# Two helices and a strand against a DUF6265 protein

The starting design is a 67-residue minibinder that rests two helices and a strand against a DUF6265 domain-containing protein from Alteromonadales.

Target sequence: MGGSMMGAFKLVVEDQVQFYEIETISQVNDTLMFRLKHFNKDLTGWEEKDKTVDFKLVKVTDNKVYFNGLTLERINDNEINIYVAIEQEGNTTEEKFNYKRVE

Starting binder: MDFERVDLEGMTLDELLKLVPKVVQEVPDPQFKHSLARRTVRRVDELSKEEGIPAEVEMSLVIIPPN

This is the structural model for those sequences.
């Protein structure tokens, strides 16, 4: 696939956006990079203008792409899971977030 | 606050929502900031359902085809 991926995430509580996150996966030189930024509801950013949160490719299997800190799992052409690595007090767990394709 | 030891299970919904700006301001490591924010979202989602408070976690995928 010669294209790229973009994802969007938001949390809304009682009709108030708490924050957004915009994610991309693209080819950078010889590898893949997962990058994201967070935004407040007024689109002011958490990260500075030229900074992103970056996750480097670790490995690819038939249905998963492993980055350093998160893993994508392909479910079908229109749906993926993203597992976010959570580290607390020396332990690592994962939280699953389901993304569905929009038209 | 010691964000590596924070106990989200004991927080109320109001406390969780107030945690978001603290994470933004006080957590320096970008990947940890992201993971803590996502962990907080998971907990907000759970509590809002238990308490009957309207909340949405929305996730969308767009594939950008090649030129």
């Amino acid at each position: 696939m010669g294209g790229s991926m973009m994802g969007a995430f938001k949390l809304v509580v009682e009709d108030q956006v708490q924050f957004y996150e915009i994610e991309t996966i693209s080819q950078v030189n010889d590898t893949l990079m997962f990058r994201l930024k967070h935004f407040n509801k007024d689109l002011t950013g958490w990260e500075e203008k030229d900074k992103t949160v970056d996750f480097k490719l670790v490995k690819v299997t038939d249905n998963k792409v492993y980055f350093n800190g998160l893993t994508l799992e392909r479910i079908n052409d229109n749906e993926i899971n993203i597992y976010v690595a959570i580290e607390q007090e020396g332990n690592t767990t994962e939280e699953k977030f389901n993304y569905k394709r929009v038209e | 606050m010691d964000f590596e030891r924070v106990d989200l299970e004991g927080m109320t919904l109001d406390e969780l929502l107030k945690l978001v700006p603290k994470v933004v301001q006080e957590v320096p490591d970008p990947q940890f900031k992201h993971s803590l924010a996502r962990r907080t979202v998971r907990r907000v989602d759970e509590l809002s359902k238990e308490e009957g408070i309207p909340a949405e976690v929305e996730m969308s995928l767009v594939i950008i085809p090649p030129n």

Helix 1 covers the target's Phe19 and Trp46. Helix 2 lies across the target's sheet, meeting aromatic Phe9 and Phe97 and acidic Glu21, Glu23 and Glu95. A loop leads into the binder's strand, which pairs with the target's backbone from Ser4 to Val12.

All structures and binding changes here come from computation, with nothing measured at the bench. Each round makes substitutions in the working design, the best variant so far, and is judged against it.

## Helix 2 and the paired strand

Round 1 makes R38K, which is predicted to bind better. In helix 2, arginine forms salt bridges with the target's Glu21 and Glu23 and a hydrogen bond with Tyr99. Of these, lysine keeps only the Glu21 bridge, but it adds the target's Val84 to its packing against Phe9 and Phe97. The slimmer side chain may suit this partly hydrophobic spot, and it carries forward.

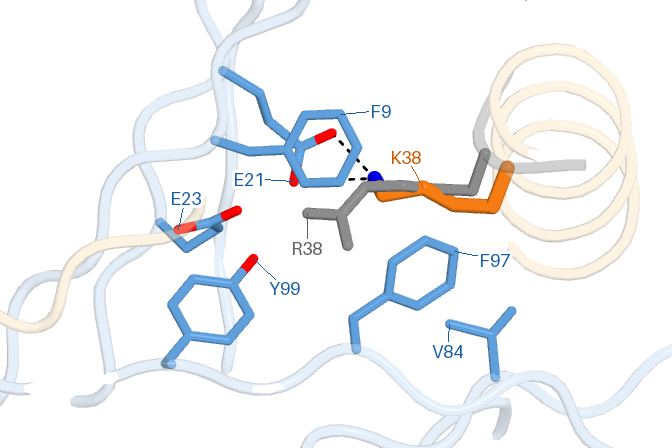
R38K, with the old side chain gray, the new one orange, and target residues including Glu21, Glu23 and Val84 blue. These views use one predicted model apiece and draw its polar contacts as dashes; the text follows the consensus of the predictions, so the two can differ.

Round 2 tries E56R on the strand and scores about level with the working design. Arginine adds packing against the target's Val12, while the backbone hydrogen bond to that residue persists. Backbone pairing may matter more here than charge. The substitution is set aside.

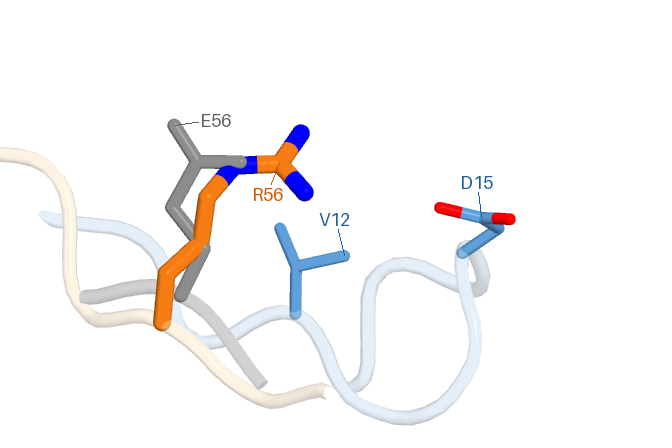
E56R beside the target's Val12 and Asp15.

Round 3 combines E56R with L61F, and the calculation favors the pair. On the strand, phenylalanine keeps leucine's contacts with the target's Met5, Ile80 and Tyr99 and spreads onto Asn78, Glu79, Lys100 and Arg101. Since E56R alone changes little, the broader ring probably supplies the gain. Both are kept, although binder Arg56 sits near the target's similarly charged Lys10.

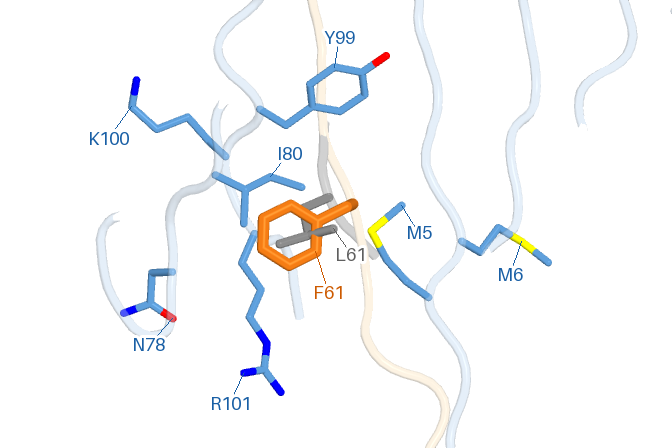
L61F among the target's Met5, Ile80, Tyr99 and Arg101.

## The sheet-facing side of helix 2

Round 4 restores arginine with K38R and scores below the working design. The bonds to the target's Glu23 and Tyr99 return, and the packing against Val84 goes. As in round 1, extra polar contacts do not guarantee a better fit. Lysine stays.

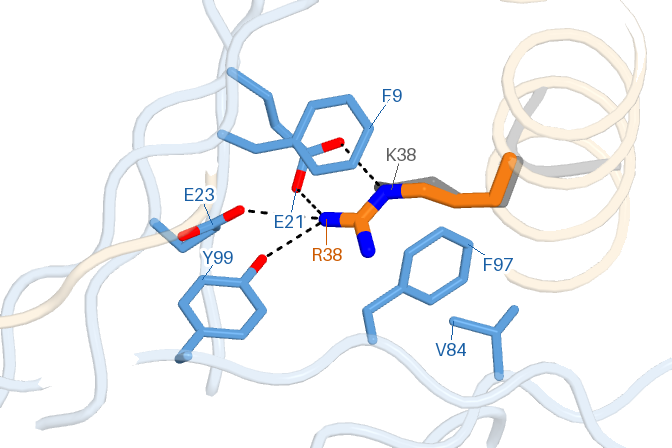
K38R near the target's Glu21, Glu23, Val84 and Tyr99.

Round 5 pairs L17T with R42W and is predicted to bind far worse. In the working design, Leu17 of helix 1 touches the target's Gln18, while Arg42 of helix 2 forms a salt bridge with the target's Glu95. The variant cannot be placed reliably, so its contacts are unknown.

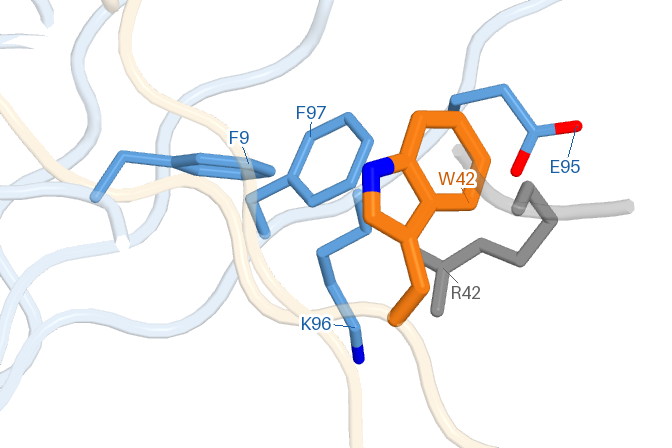
R42W, overlaid on the earlier pose, near the target's Glu95 and Phe97.

Round 6 brings S35V and K38Y, which the calculation strongly disfavors. Binder Ser35 had rested against the target's Ile86, and no dependable arrangement emerges for the variant. Tyrosine is bulky and cannot replace lysine's salt bridge to the target's Glu21, a plausible cause, though the valine may contribute.

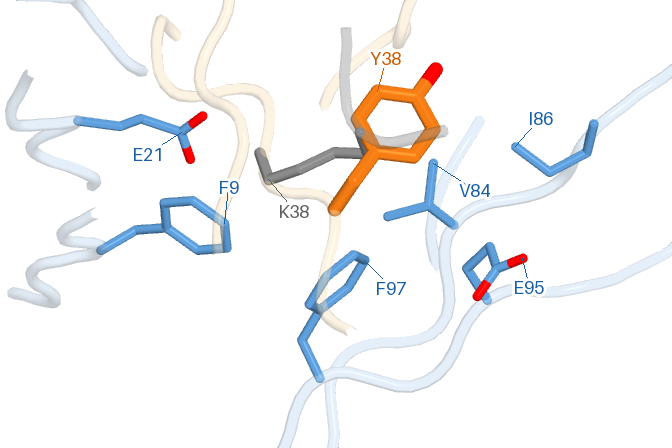
K38Y, overlaid on the earlier pose, among the target's Phe9, Glu21 and Val84.

In round 7, R42W alone scores far below the working design. The binder's placement is again uncertain, so this substitution is enough to produce a drop like that of round 5. Arginine pairs with the target's Glu95, hydrogen-bonds to the Lys96 backbone and lies against Phe97. A rigid, neutral tryptophan probably cannot do all these jobs.

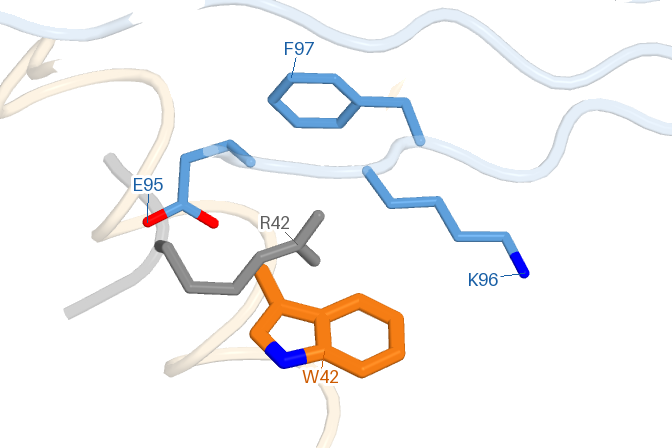
R42W beside the target's Glu95, Lys96 and Phe97.

## Polar contacts on helix and strand

Round 8 makes H34D and R56L, and predicted binding is far worse. In helix 2, histidine nestles against the target's Leu36, Phe55 and Val84. Aspartate loses the latter two and, despite a hydrogen bond to the target's His38, brings negative charge close to its Glu21. Binder Leu56 retains backbone pairing but loses packing against the target's Val12. Repulsion at the aspartate is a reasonable suspect, though it is not isolated.

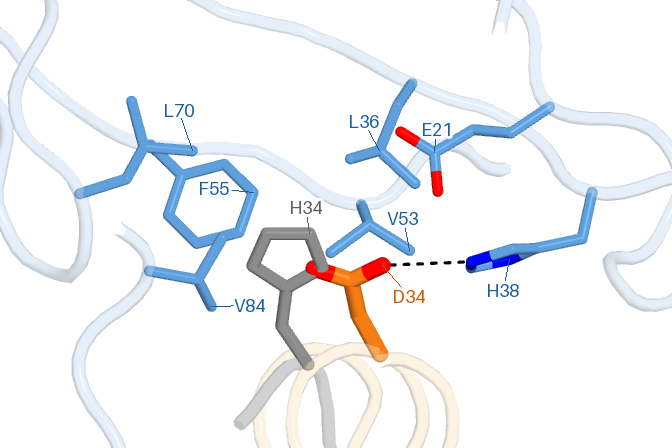
H34D near the target's Glu21, Leu36, His38 and Phe55.

Round 9 combines R42K, P54R and I63V and is heavily disfavored by the calculation. Binder Lys42 stays positive yet loses the salt bridge to the target's Glu95, perhaps through its shorter reach. The loop's new arginine loses proline's packing against the target's Glu14, and the strand's smaller valine no longer reaches the target's Met5. Any of these losses could matter.

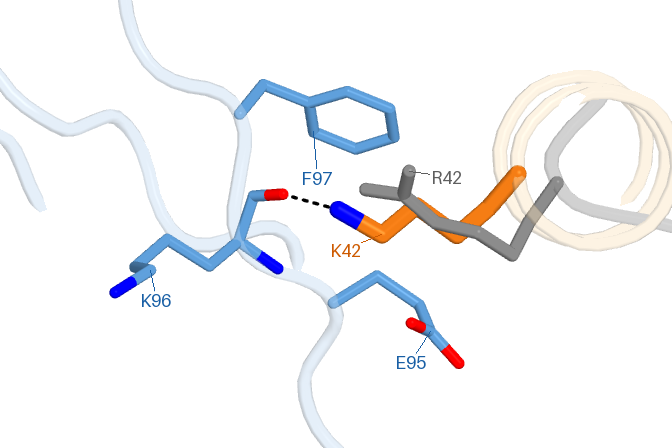
R42K with the target's Glu95, Lys96 and Phe97.

Round 10, with R42Y and S60I, scores far below the working design. There is no trustworthy model of this complex. Tyrosine removes the charge facing the target's Glu95, while isoleucine adds bulk where the strand pairs with the target's Ala8. The result fits a need for binder Arg42 without separating the two effects.

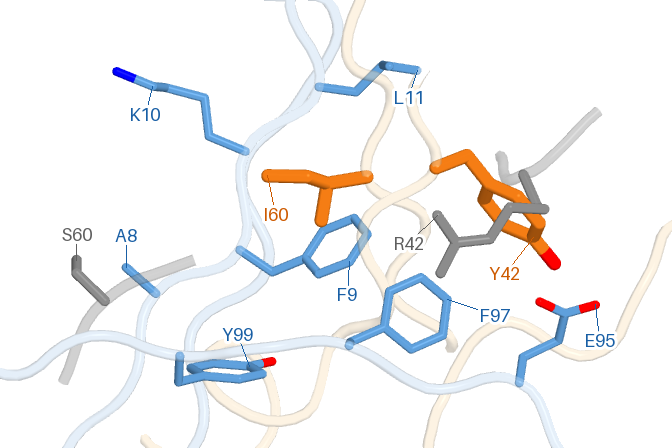
R42Y and S60I, overlaid on the earlier pose, near the target's Ala8, Glu95 and Phe97.

Round 11 tests E58K, which is predicted to bind far worse. Glutamate holds the target's Lys10 through a salt bridge, packing and a backbone hydrogen bond, whereas lysine only grazes it. Repulsion probably loosens the strand, and helix 1 loses contacts too. Compare round 2, where a charge reversal just two positions away is tolerated. The working design is still that of round 3.

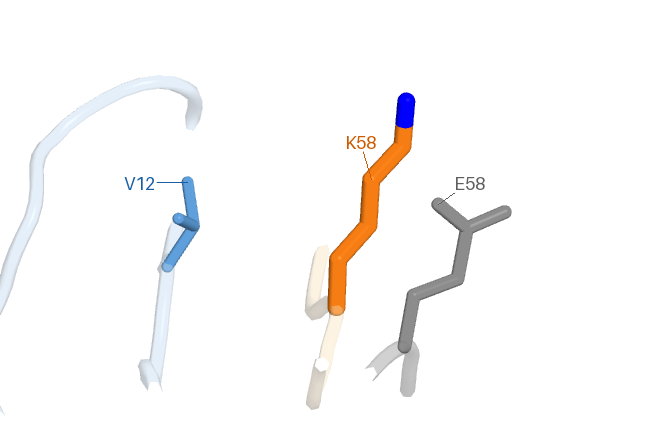
E58K near the target's Val12, with the old binder overlaid on the new pose.

## Both helices and the aromatic patch

Round 12 introduces V20L, Q31V and A37H, and the calculation favors the set. In helix 1, leucine offers a larger side chain to the same target residues, Phe19 and Trp46. In helix 2, Val31 trades a hydrogen bond to the target's Asn68 backbone for packing against Asn68 and Gly69. Binder His37 reaches the target's Phe19 and hydrogen-bonds to its His38, where alanine had no lasting contact. Fuller packing may explain the gain, but no single substitution can take the credit. All three carry forward.

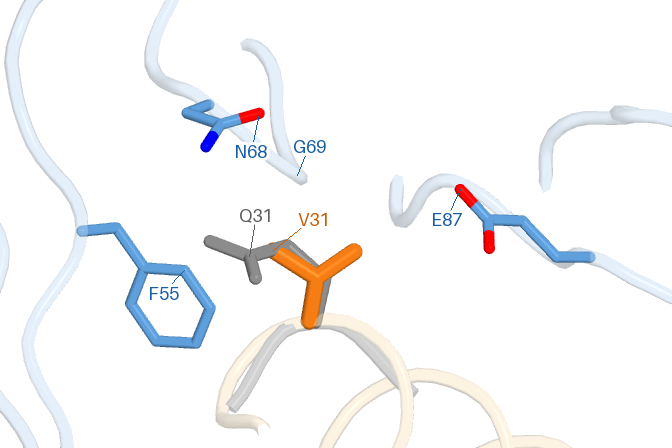
Q31V beside the target's Phe55, Asn68 and Gly69.

Round 13 makes L20Y and scores far below the new working design. Tyrosine touches the target's Phe19 and Trp46 just as leucine does, so the contacts do not explain the drop. Its rigid ring or hydroxyl may fit poorly where valine and leucine are accommodated.

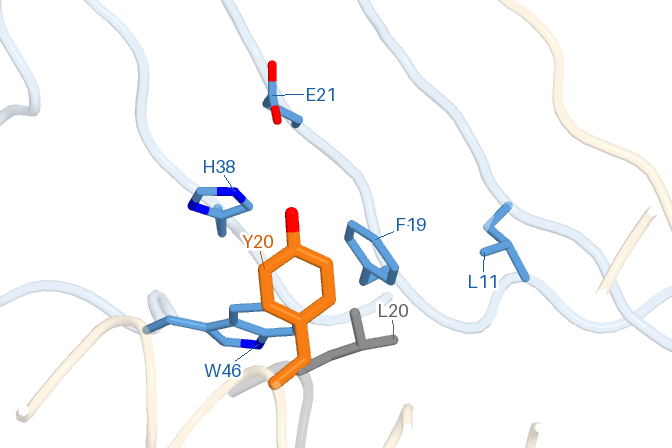
L20Y against the target's Phe19 and Trp46.

Round 14 combines L13M, V44R and A55Q, with far worse predicted binding. Beforehand, binder Val44 and Ala55 rest on the target's Leu11 and Val13 respectively, and binder Leu13 only brushes that valine. Larger polar side chains may disrupt this hydrophobic patch, but the variant's position is too uncertain to tell.

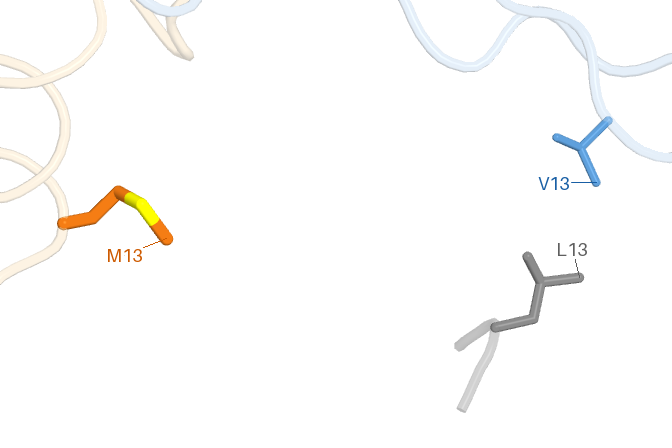
L13M, overlaid on the earlier pose, near the target's Val13.

In round 15, P21K leaves predicted binding about the same. Lysine in helix 1 leans on the target's Trp46 as proline does, presumably through its hydrocarbon stem. The working design keeps proline.

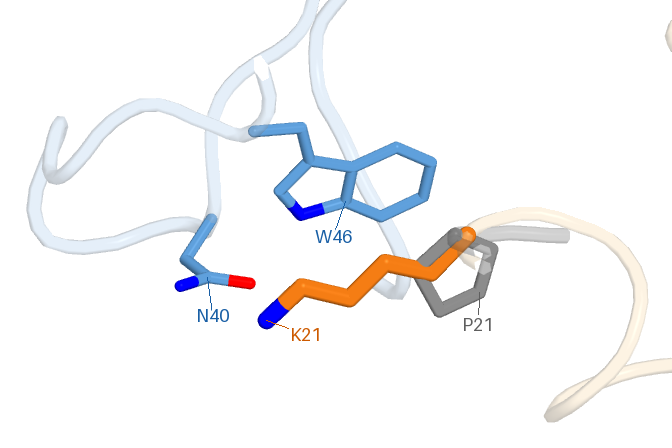
P21K beside the target's Asn40 and Trp46.

## The strand and its entry loop

Round 16 pairs F61Y with I64W and scores on a par with the working design. Tyrosine preserves the ring's packing and adds a hydrogen bond to the target's Glu79 backbone. Tryptophan, like isoleucine, engages the target's Ser4 only through the backbone. With the main contacts intact, both appear tolerated, but neither is kept.

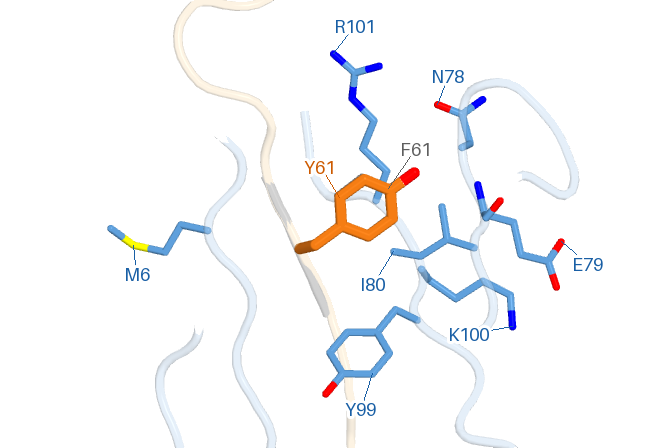
F61Y among the target's Glu79, Ile80 and Tyr99.

Round 17 tries P30A, F61Y and I63M, which the calculation strongly disfavors. In the working design, Pro30 of helix 2 hardly reaches the target, while binder Ile63 lies against the target's Met5 and Arg101. No reliable complex emerges for the variant. Tyrosine is tolerated in round 16, so suspicion leans toward the other two: proline may shape the helix, and branched isoleucine may steady the strand.

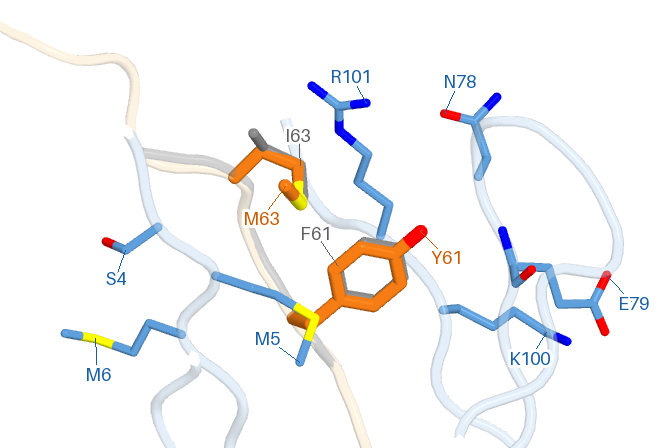
F61Y and I63M near the target's Met5, Glu79 and Arg101.

Round 18 makes I53N and is predicted to bind far worse. The loop's isoleucine rests against the target's Glu14, and with asparagine the binder cannot be positioned with confidence. That modest contact hardly explains so large a drop, so isoleucine may also support the binder's own fold. It stays.

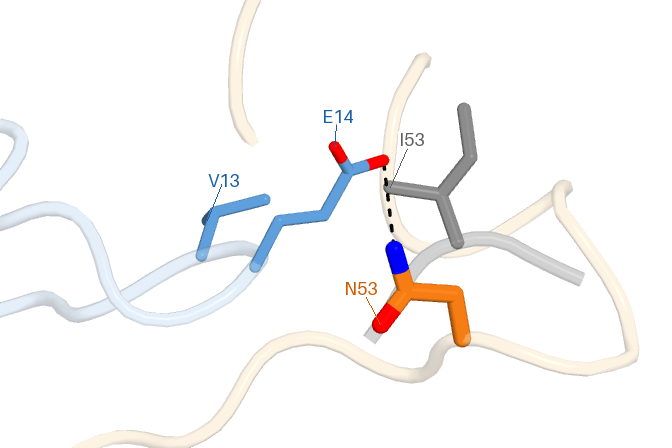
I53N beside the target's Val13 and Glu14.

## The whole interface

The best design overall comes from round 12. It carries V20L, Q31V, A37H, R38K, E56R and L61F, and is predicted to bind far better than the start, with a confidently modelled interface.

Final binder: MDFERVDLEGMTLDELLKLLPKVVQEVPDPVFKHSLHKRTVRRVDELSKEEGIPARVEMSFVIIPPN

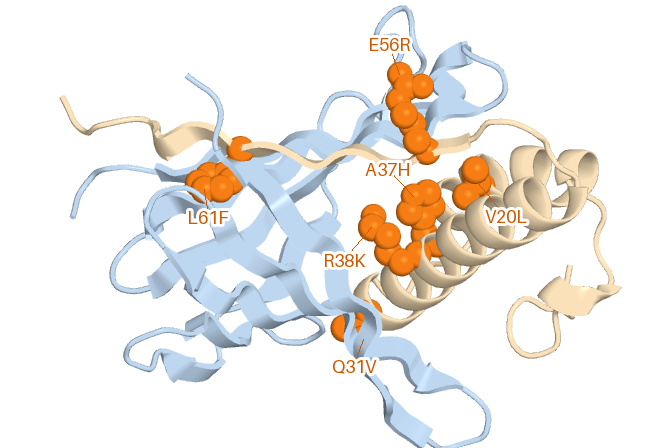
The final complex, with the target pale blue, the binder pale orange and side chains that differ from the start as orange spheres.

For this target, the predictions favor a paired strand backed by helices with well-placed charges. On the binder, that means Lys38 toward the target's Glu21, Arg42 toward its Glu95, and Glu58 toward its Lys10. They also favor an aromatic ring at binder position 61, an aliphatic side chain at 20 and isoleucine at 53. Binder Leu20, Val31 and His37 are supported as a group, while positions 21 and 56 show some freedom.

The clearest binder choices to avoid are tryptophan at 42, lysine at 58, tyrosine at 20 and asparagine at 53, with a smaller predicted cost for arginine at 38. Combined substitutions also argue, less firmly, against an acid at 34, tyrosine at 38, other replacements at 42, and large polar side chains at 44 and 55.